Q: The target is UPF0235 protein Mvol_0252 from Methanococcus voltae: MSKSAELTKLLDEVVKEASNGVYVNIDVSTNAKKNEIGKINEWRKRLEIRIKQQPVEGKANKAILKFIKSELNLKTDVEIATGSTNSQKTLFFKDLDKNTILKKLNLLNSID

The starting antibody Fv, numbered sequentially along each chain: VH: EVQLQESGTELVKPGASVKISCKASGYTFTDHNIHWVKQRPEQGLEWIGYIYPRTGNTKYNEKFKVKATLTADQSSSTAYMQLNSLTSEDSAVYFCKRPAYDLYSDDYWGQGTTLTVSS VL: DIELTQSPSSLSASLGGKVTITCKASQDLIGLLGWYQHKPGKGPRLLIHYADKLAPGIPSRFRGSGSGRDYSFSISNLEGGDIATYYCLQDLGNLTFGGGTKLEIK

Predicted structure:
């Protein structure tokens, strides 16, 4: 399997297109020095996200959603589909397609 | 209130074609996909495909790629499914459906169209 | 293609009782699994979406759980109105329904 084919397969594990939007598997680090969209962790098959907030009373979840919406300049709210209480989460982006999310996350140039 | 109103029951002969309609109201028709689902007692529920009315883009279950053609008319807020070369295997109830908007909302289904293909 | 193996295919239970239905997928669904109730003469009704989220108006005696490939659905305090066929549905790429579970109440 070529390197391009391996990267495409990895991205297909991280970013999933569904009937009403796109799901992105993330891994969250709290108490970070800054809010940041990191790189894909190839072993965990998740996009790393770092946030400054502590993991207390849903504050981290709200911070993640606000940060991602702002950072990607989205018109609609981002939702947490799974993982409300753990670091491995899945975000849901309604009314977007996979290519749009990959462009906004700066992941397309890794494919081709 | 979101509603999907399907065309009525159809009785057709083998080899013919039929066009089933699904008229949407209560929301902006071009903002959401319309899915089609086939229901037979022994086969359960099967997904046929969807259409995005704004662009006309479609996606099909491979099993139905040749059998079904999905279209939409924005001016009448109506989605259509044409079924070709009908056989007794096509006798079923057909539903149109709009997916849920988000993780906390409902989806919406038409009332179903019963198709009987009689030899 | 993703396959869903729903078990059992039929169930019989008493009023006030509890039943559990399972759905096993051929690959990780990341929670993109819903549960539907289907009664003759009506369209399917969404009960649970995204594995464990109640649809609007659905009472909490309906419950969903699971992750990865393995999902469960239960109905507690069974009522006569629960007589129906129940389906799991995956929404990862193409949509796929499980084979269905016919529920009877004695």
């Amino acid at each position: 399997m070529s390197k391009s084919a391996e990267l495409t397969k990895l991205l297909d594990e991280v970013v999933k297109e569904a009937s009403n939007g796109v799901y992105v598997n993330i891994d969250v680090s709290t108490n970070a020095k800054k809010n940041e969209i990191g790189k894909i962790n190839e072993w965990r098959k998740r996009l790393e996200i770092r946030i400054k907030q502590q993991p207390v009373e849903g504050k981290a979840n709200k911070a993640i959603l606000k940060f991602i919406k702002s950072e990607l300049n989205l018109k609609t709210d981002v939702e947490i589909a799974t993982g409300s209480t753990n670091s491995q989460k899945t975000l849901f982006f309604k009314d977007l397609d996979k290519n749009t999310i990959l462009k906004k996350l700066n992941l397309l140039n890794s494919i081709d | 209130e979101v509603q999907l109103q399907e065309s009525g029951t159809e009785l057709v002969k083998p080899g013919a074609s039929v066009k089933i309609s699904c008229k949407a109201s209560g929301y902006t028709f071009t903002d959401h996909n319309i899915h089609w689902v086939k229901q037979r007692p022994e086969q359960g529920l099967e997904w046929i495909g969807y259409i995005y009315p704004r662009t006309g883009n479609t996606k099909y279950n491979e099993k139905f790629k040749v059998k079904a053609t999905l279209t939409a008319d924005q001016s009448s807020s109506t989605a259509y499914m044409q079924l070709n070369s009908l056989t007794s295997e096509d006798s079923a109830v057909y539903f149109c459906k709009r997916p849920a908007y988000d993780l906390y909302s409902d989806d919406y289904w038409g009332q179903g169209t019963t198709l009987t293909v009689s030899s | 293609d993703i396959e869903l193996t729903q078990s059992p295919s039929s169930l019989s239970a008493s009023l006030g009782g509890k039943v559990t239905i399972t759905c096993k997928a051929s690959q990780d669904l990341i929670g993109l699994l819903g549960w539907y109730q289907h009664k003759p003469g009506k369209g399917p009704r969404l009960l649970i979406h995204y594995a464990d989220k109640l649809a609007p108006g659905i009472p909490s005696r309906f419950r969903g759980s699971g992750s990865g490939r393995d999902y469960s659905f239960s109905i507690s305090n069974l009522e006569g109105g629960d007589i129906a066929t129940y389906y799991c549905l995956q929404d990862l790429g193409n949509l796929t329904f499980g084979g269905g579970t016919k529920l009877e109440i004695k």

A: All structures and binding outcomes here are computed, and none has been checked by experiment.

Q: Should I prioritize H:Y52R, in heavy-chain CDR-H2?

A: Yes, predicted binding rises. The starting design has no reliable pose, whereas H:R52 forms a salt bridge with the target's D95. A positive charge beside this acidic loop residue plausibly helps anchor the antibody. This mutant becomes the baseline.

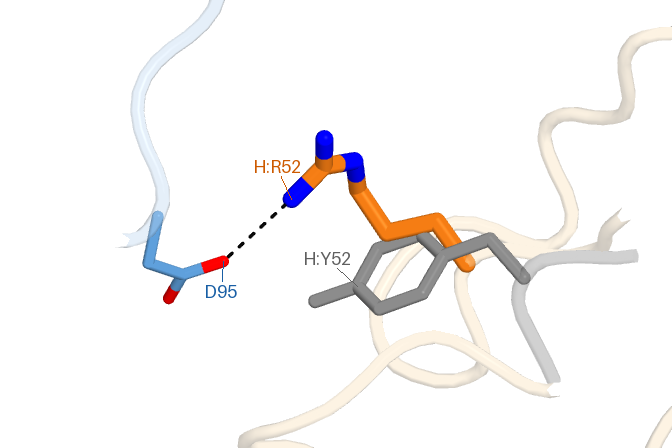
H:Y52R near D95, with the old side chain gray, the new one orange and target residues blue. These views use one predicted model apiece and draw its polar contacts as dashes; a bond that most other predictions lack is treated as absent in the text.

Q: What does L:D91Q, in light-chain CDR-L3, do to binding?

A: It sharply weakens predicted binding. L:D91 rests against the target's A18 and S19, hydrogen-bonding to S19 at both side chain and backbone. The longer, neutral glutamine probably cannot reproduce that geometry, and no dependable pose remains.

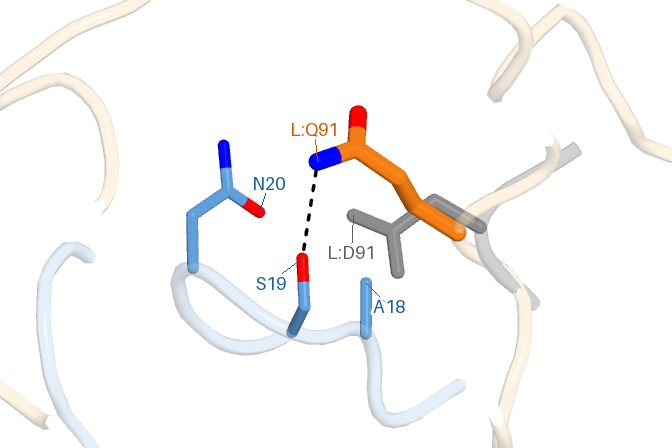
L:D91Q with target A18, S19 and N20.

Q: Is the CDR-H3 mutant with H:P99H and H:L103F worth pursuing?

A: No, it is predicted to bind worse. H:P99 lies against target N20, while histidine only grazes S19. H:F103 keeps leucine's contacts with target E79, A81 and F92 but loses Y23 and the backbone hydrogen bond to E79. Either replacement could be responsible.

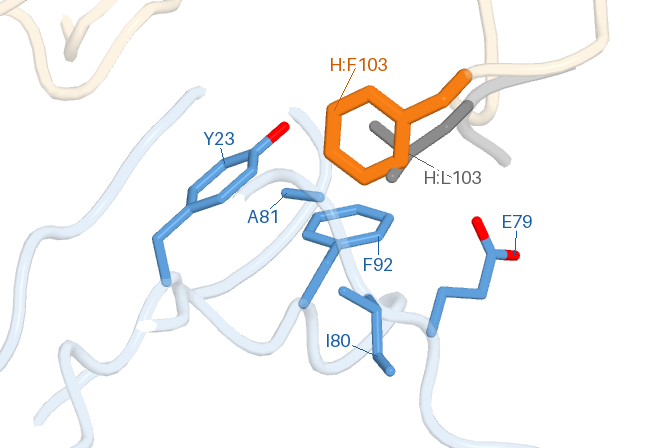
H:L103F with target Y23, E79, A81 and F92.

Q: Should I prioritize H:N33Q, in CDR-H1, together with H:L103F?

A: Yes, modelled binding improves. H:Q33 trades asparagine's hydrogen bond to the target's S19 backbone for close contact with S19. H:F103 gives up E79 but covers Y23, A81 and F92, a hydrophobic patch that should suit a ring. This comparison cannot divide the credit, and both replacements enter the baseline.

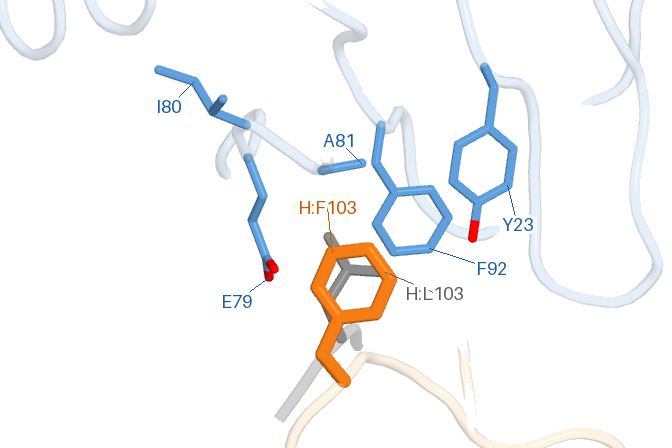
H:L103F beside target Y23, E79, A81 and F92.

Q: What does H:D102S, in CDR-H3, do to binding?

A: Predicted binding drops steeply. H:D102 sits near the target's like-charged E79 but also leans on K94. Serine only skims E79, F92 and K94. In this baseline, losing the lysine contact may cost more than relieving the repulsion gains.

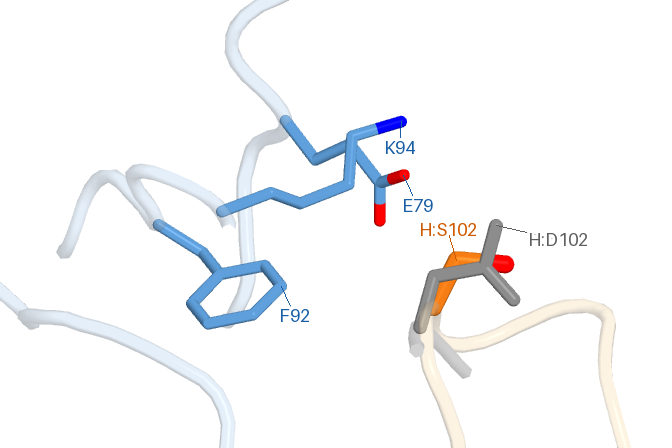
H:D102S with target E79, F92 and K94.

Q: Is the reversion H:F103L worth pursuing?

A: No, it is expected to bind worse. Leucine touches target E79 and A81 but lets go of Y23 and F92. This isolates phenylalanine's benefit in this baseline, probably from its reach to both aromatic rings.

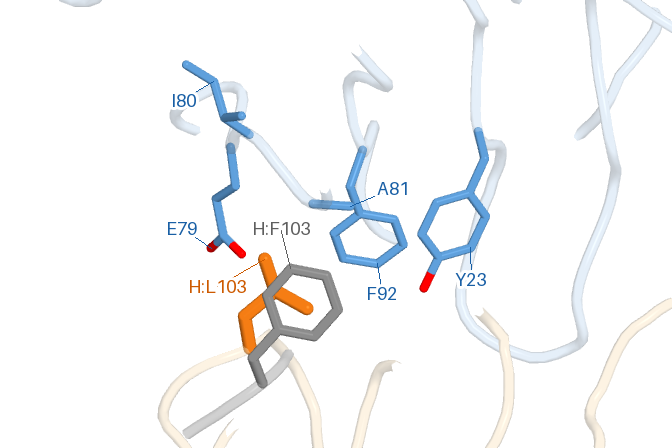
H:F103L with target Y23, E79, A81 and F92.

Q: Should I prioritize H:D31E in CDR-H1 with L:L95F in CDR-L3?

A: No, predicted binding falls a long way, and the pose becomes uncertain. H:D31 is near the target's D95, and glutamate retains that like charge. L:L95 has no consistent target contact, so the contacts do not show which replacement matters.

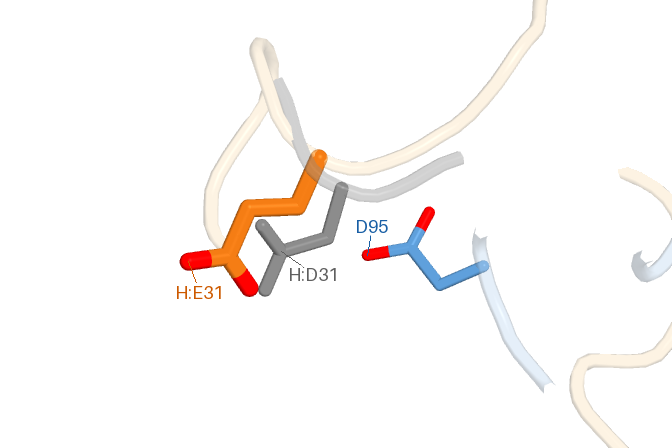
H:D31E near target D95.

Q: What does L:L32I, in CDR-L1, do to binding?

A: Nothing notable; predicted binding holds steady. Leucine touches target A18 and Y23, while isoleucine keeps only Y23, which may be enough for this hydrophobic position. The baseline keeps leucine.

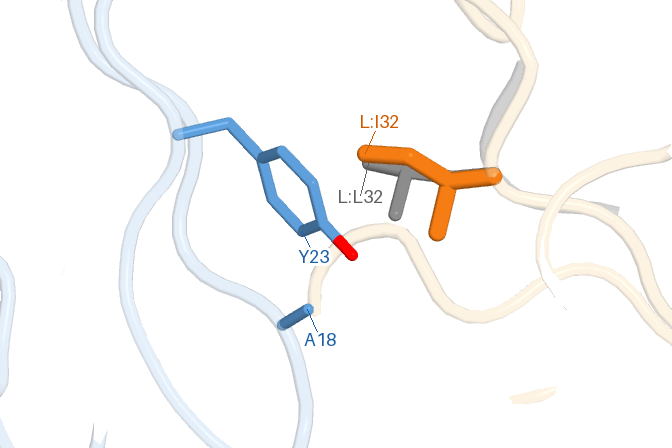
L:L32I with target A18 and Y23.

Q: Is L:L92W, in CDR-L3, worth pursuing?

A: No, it binds worse in the prediction. Both side chains lie against target K16, so the larger ring gains no new partner. Elsewhere, L:L32 loses target A18 and H:P99 loses N20, but similar losses accompany L:L32I, so the contacts leave the drop unexplained.

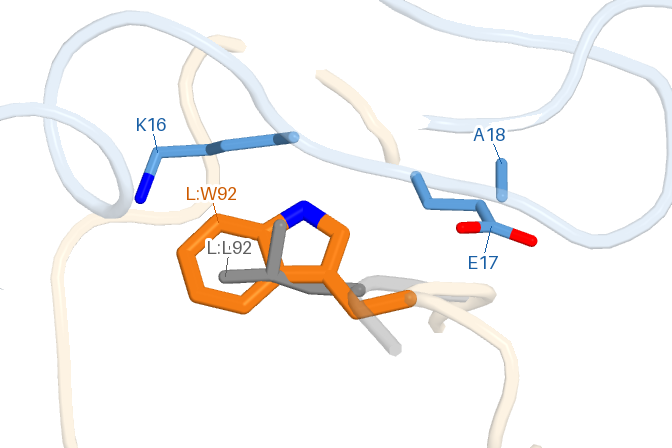
L:L92W with target K16, E17 and A18.

Q: Should I prioritize H:F103Y with L:D91Y?

A: No, computed binding falls sharply, with no trustworthy pose. One replacement adds a hydroxyl at the target's Y23, A81 and F92 patch; the other removes the aspartate that hydrogen-bonds to S19. The earlier L:D91Q result casts suspicion on the second, though neither is isolated.

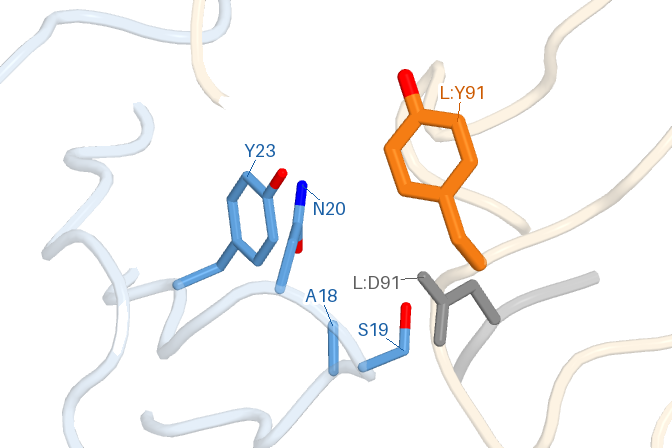
L:D91Y with target A18, S19, N20 and Y23.

Q: What do L:I30L and L:L32H, both in CDR-L1, do to binding?

A: They greatly weaken predicted binding and leave the pose unresolved. In the baseline, L:I30 meets target K16, and L:L32 meets A18 and Y23. Polar histidine may suit that surface poorly, but the changed branching at L:30 could also matter.

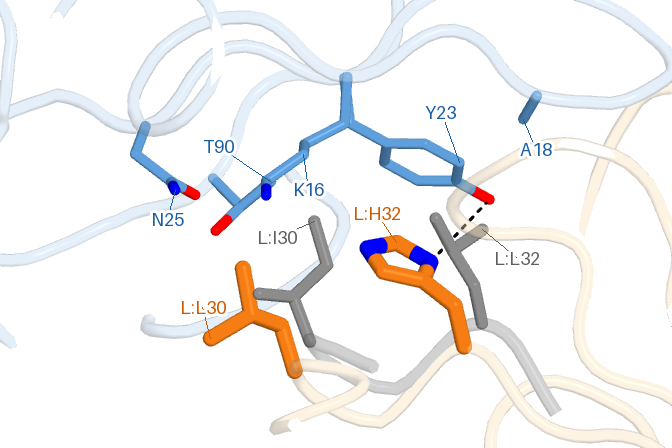
L:L32H and L:I30L with target K16, A18 and Y23.

Q: Is H:Q33Y with L:K53W, in CDR-L2, worth pursuing?

A: No, it is predicted to bind far worse, without a credible pose. H:Q33 sits against target S19, and L:K53 just brushes A81. Either bulky ring might crowd the interface.

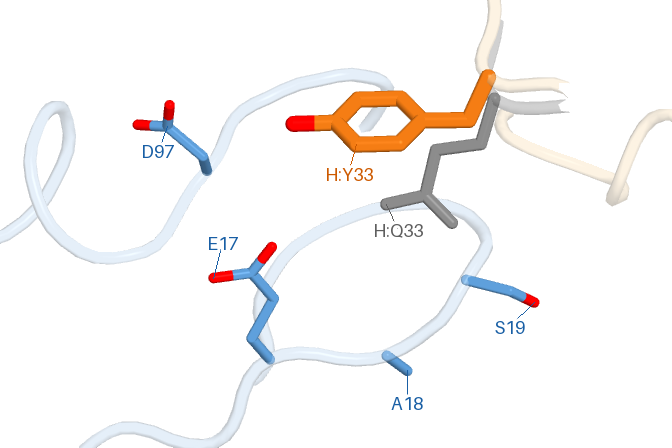
H:Q33Y laid onto the baseline's pose, with target E17, A18, S19 and D97.

Q: Should I prioritize L:I30F?

A: There is no particular reason to; predicted binding is about unchanged. Phenylalanine lies against target K16 just as isoleucine does, suggesting room for a ring but no added grip. The baseline stays.

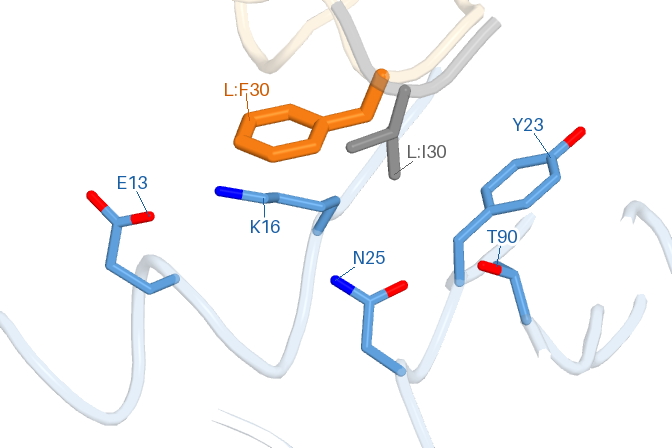
L:I30F with target E13, K16 and Y23.

Q: What does L:I30L with L:D91Y do to binding?

A: Modelled binding weakens severely, and no convincing pose emerges. The replacements alter the contact with target K16 and remove the aspartate bonded to S19. Every mutant lacking L:D91 fares this way, although L:I30L also appears only in mutants that lose their pose.

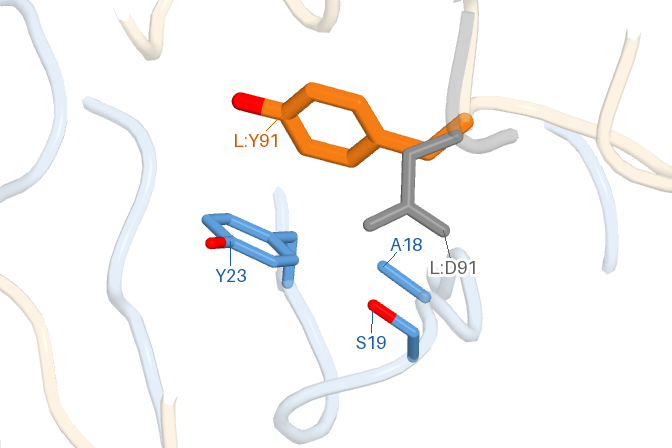
L:D91Y laid onto the baseline's pose, with target A18, S19 and Y23.

Q: Is H:A100M in CDR-H3, combined with H:D102S and L:I30F, worth pursuing?

A: Yes, it is predicted to bind better, and all three join the baseline. Where alanine hardly reaches target N20, H:M100 hydrogen-bonds to it through its own backbone. H:S102 replaces the repulsion with target E79 by a hydrogen bond, and L:F30 reaches E13 as well as K16. H:F103 also gains a backbone hydrogen bond to E79, and H:Y104 bonds to the target's I80 backbone.

Alone, H:D102S is predicted to be very harmful and L:I30F neutral, while H:A100M never appears by itself. The combination may let CDR-H3 settle differently along the target strand.

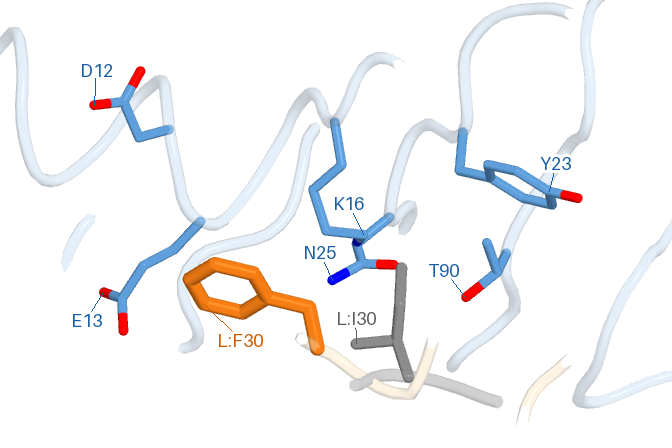
L:I30F with target E13, K16 and Y23.

Q: Which design is best overall?

A: That last mutant, with a confident modelled interface and far better predicted binding than the start: VH: EVQLQESGTELVKPGASVKISCKASGYTFTDHQIHWVKQRPEQGLEWIGYIRPRTGNTKYNEKFKVKATLTADQSSSTAYMQLNSLTSEDSAVYFCKRPMYSFYSDDYWGQGTTLTVSS VL: DIELTQSPSSLSASLGGKVTITCKASQDLFGLLGWYQHKPGKGPRLLIHYADKLAPGIPSRFRGSGSGRDYSFSISNLEGGDIATYYCLQDLGNLTFGGGTKLEIK

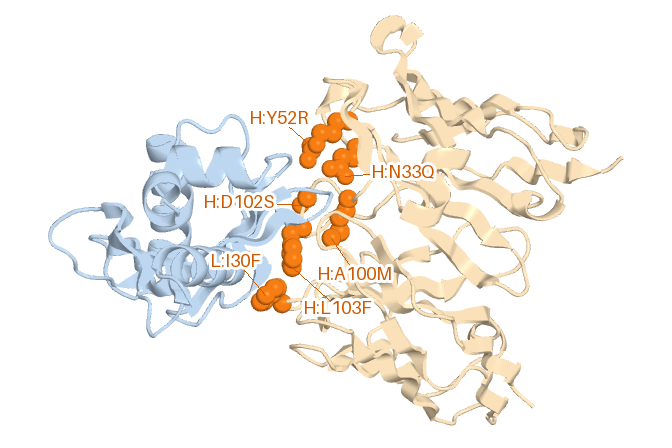
The whole final complex, target pale blue and binder pale orange, with side chains that differ from the start as orange spheres.

Q: What does this target want from a binder?

A: The predictions favor a short hydrogen-bond acceptor, L:D91, at the target's S19 loop, with H:Q33, H:P99 and H:M100 fitting around S19 and N20. They favor hydrophobic cover for target Y23, A81 and F92, chiefly from H:F103, with L:L32 and L:Y50 also meeting Y23. Arginine suits H:52, pairing with target D95 at first and E17 in the final design.

Along the target's E79 and I80, they favor hydrogen bonds from CDR-H3, though serine at H:102 is supported only alongside H:M100 and L:F30. Isoleucine or phenylalanine fits L:30, against target K16.

They argue against replacing L:D91, reverting H:F103 to leucine or putting tryptophan at L:92. The other unfavorable pairs are best avoided as pairs, since their individual effects remain unresolved.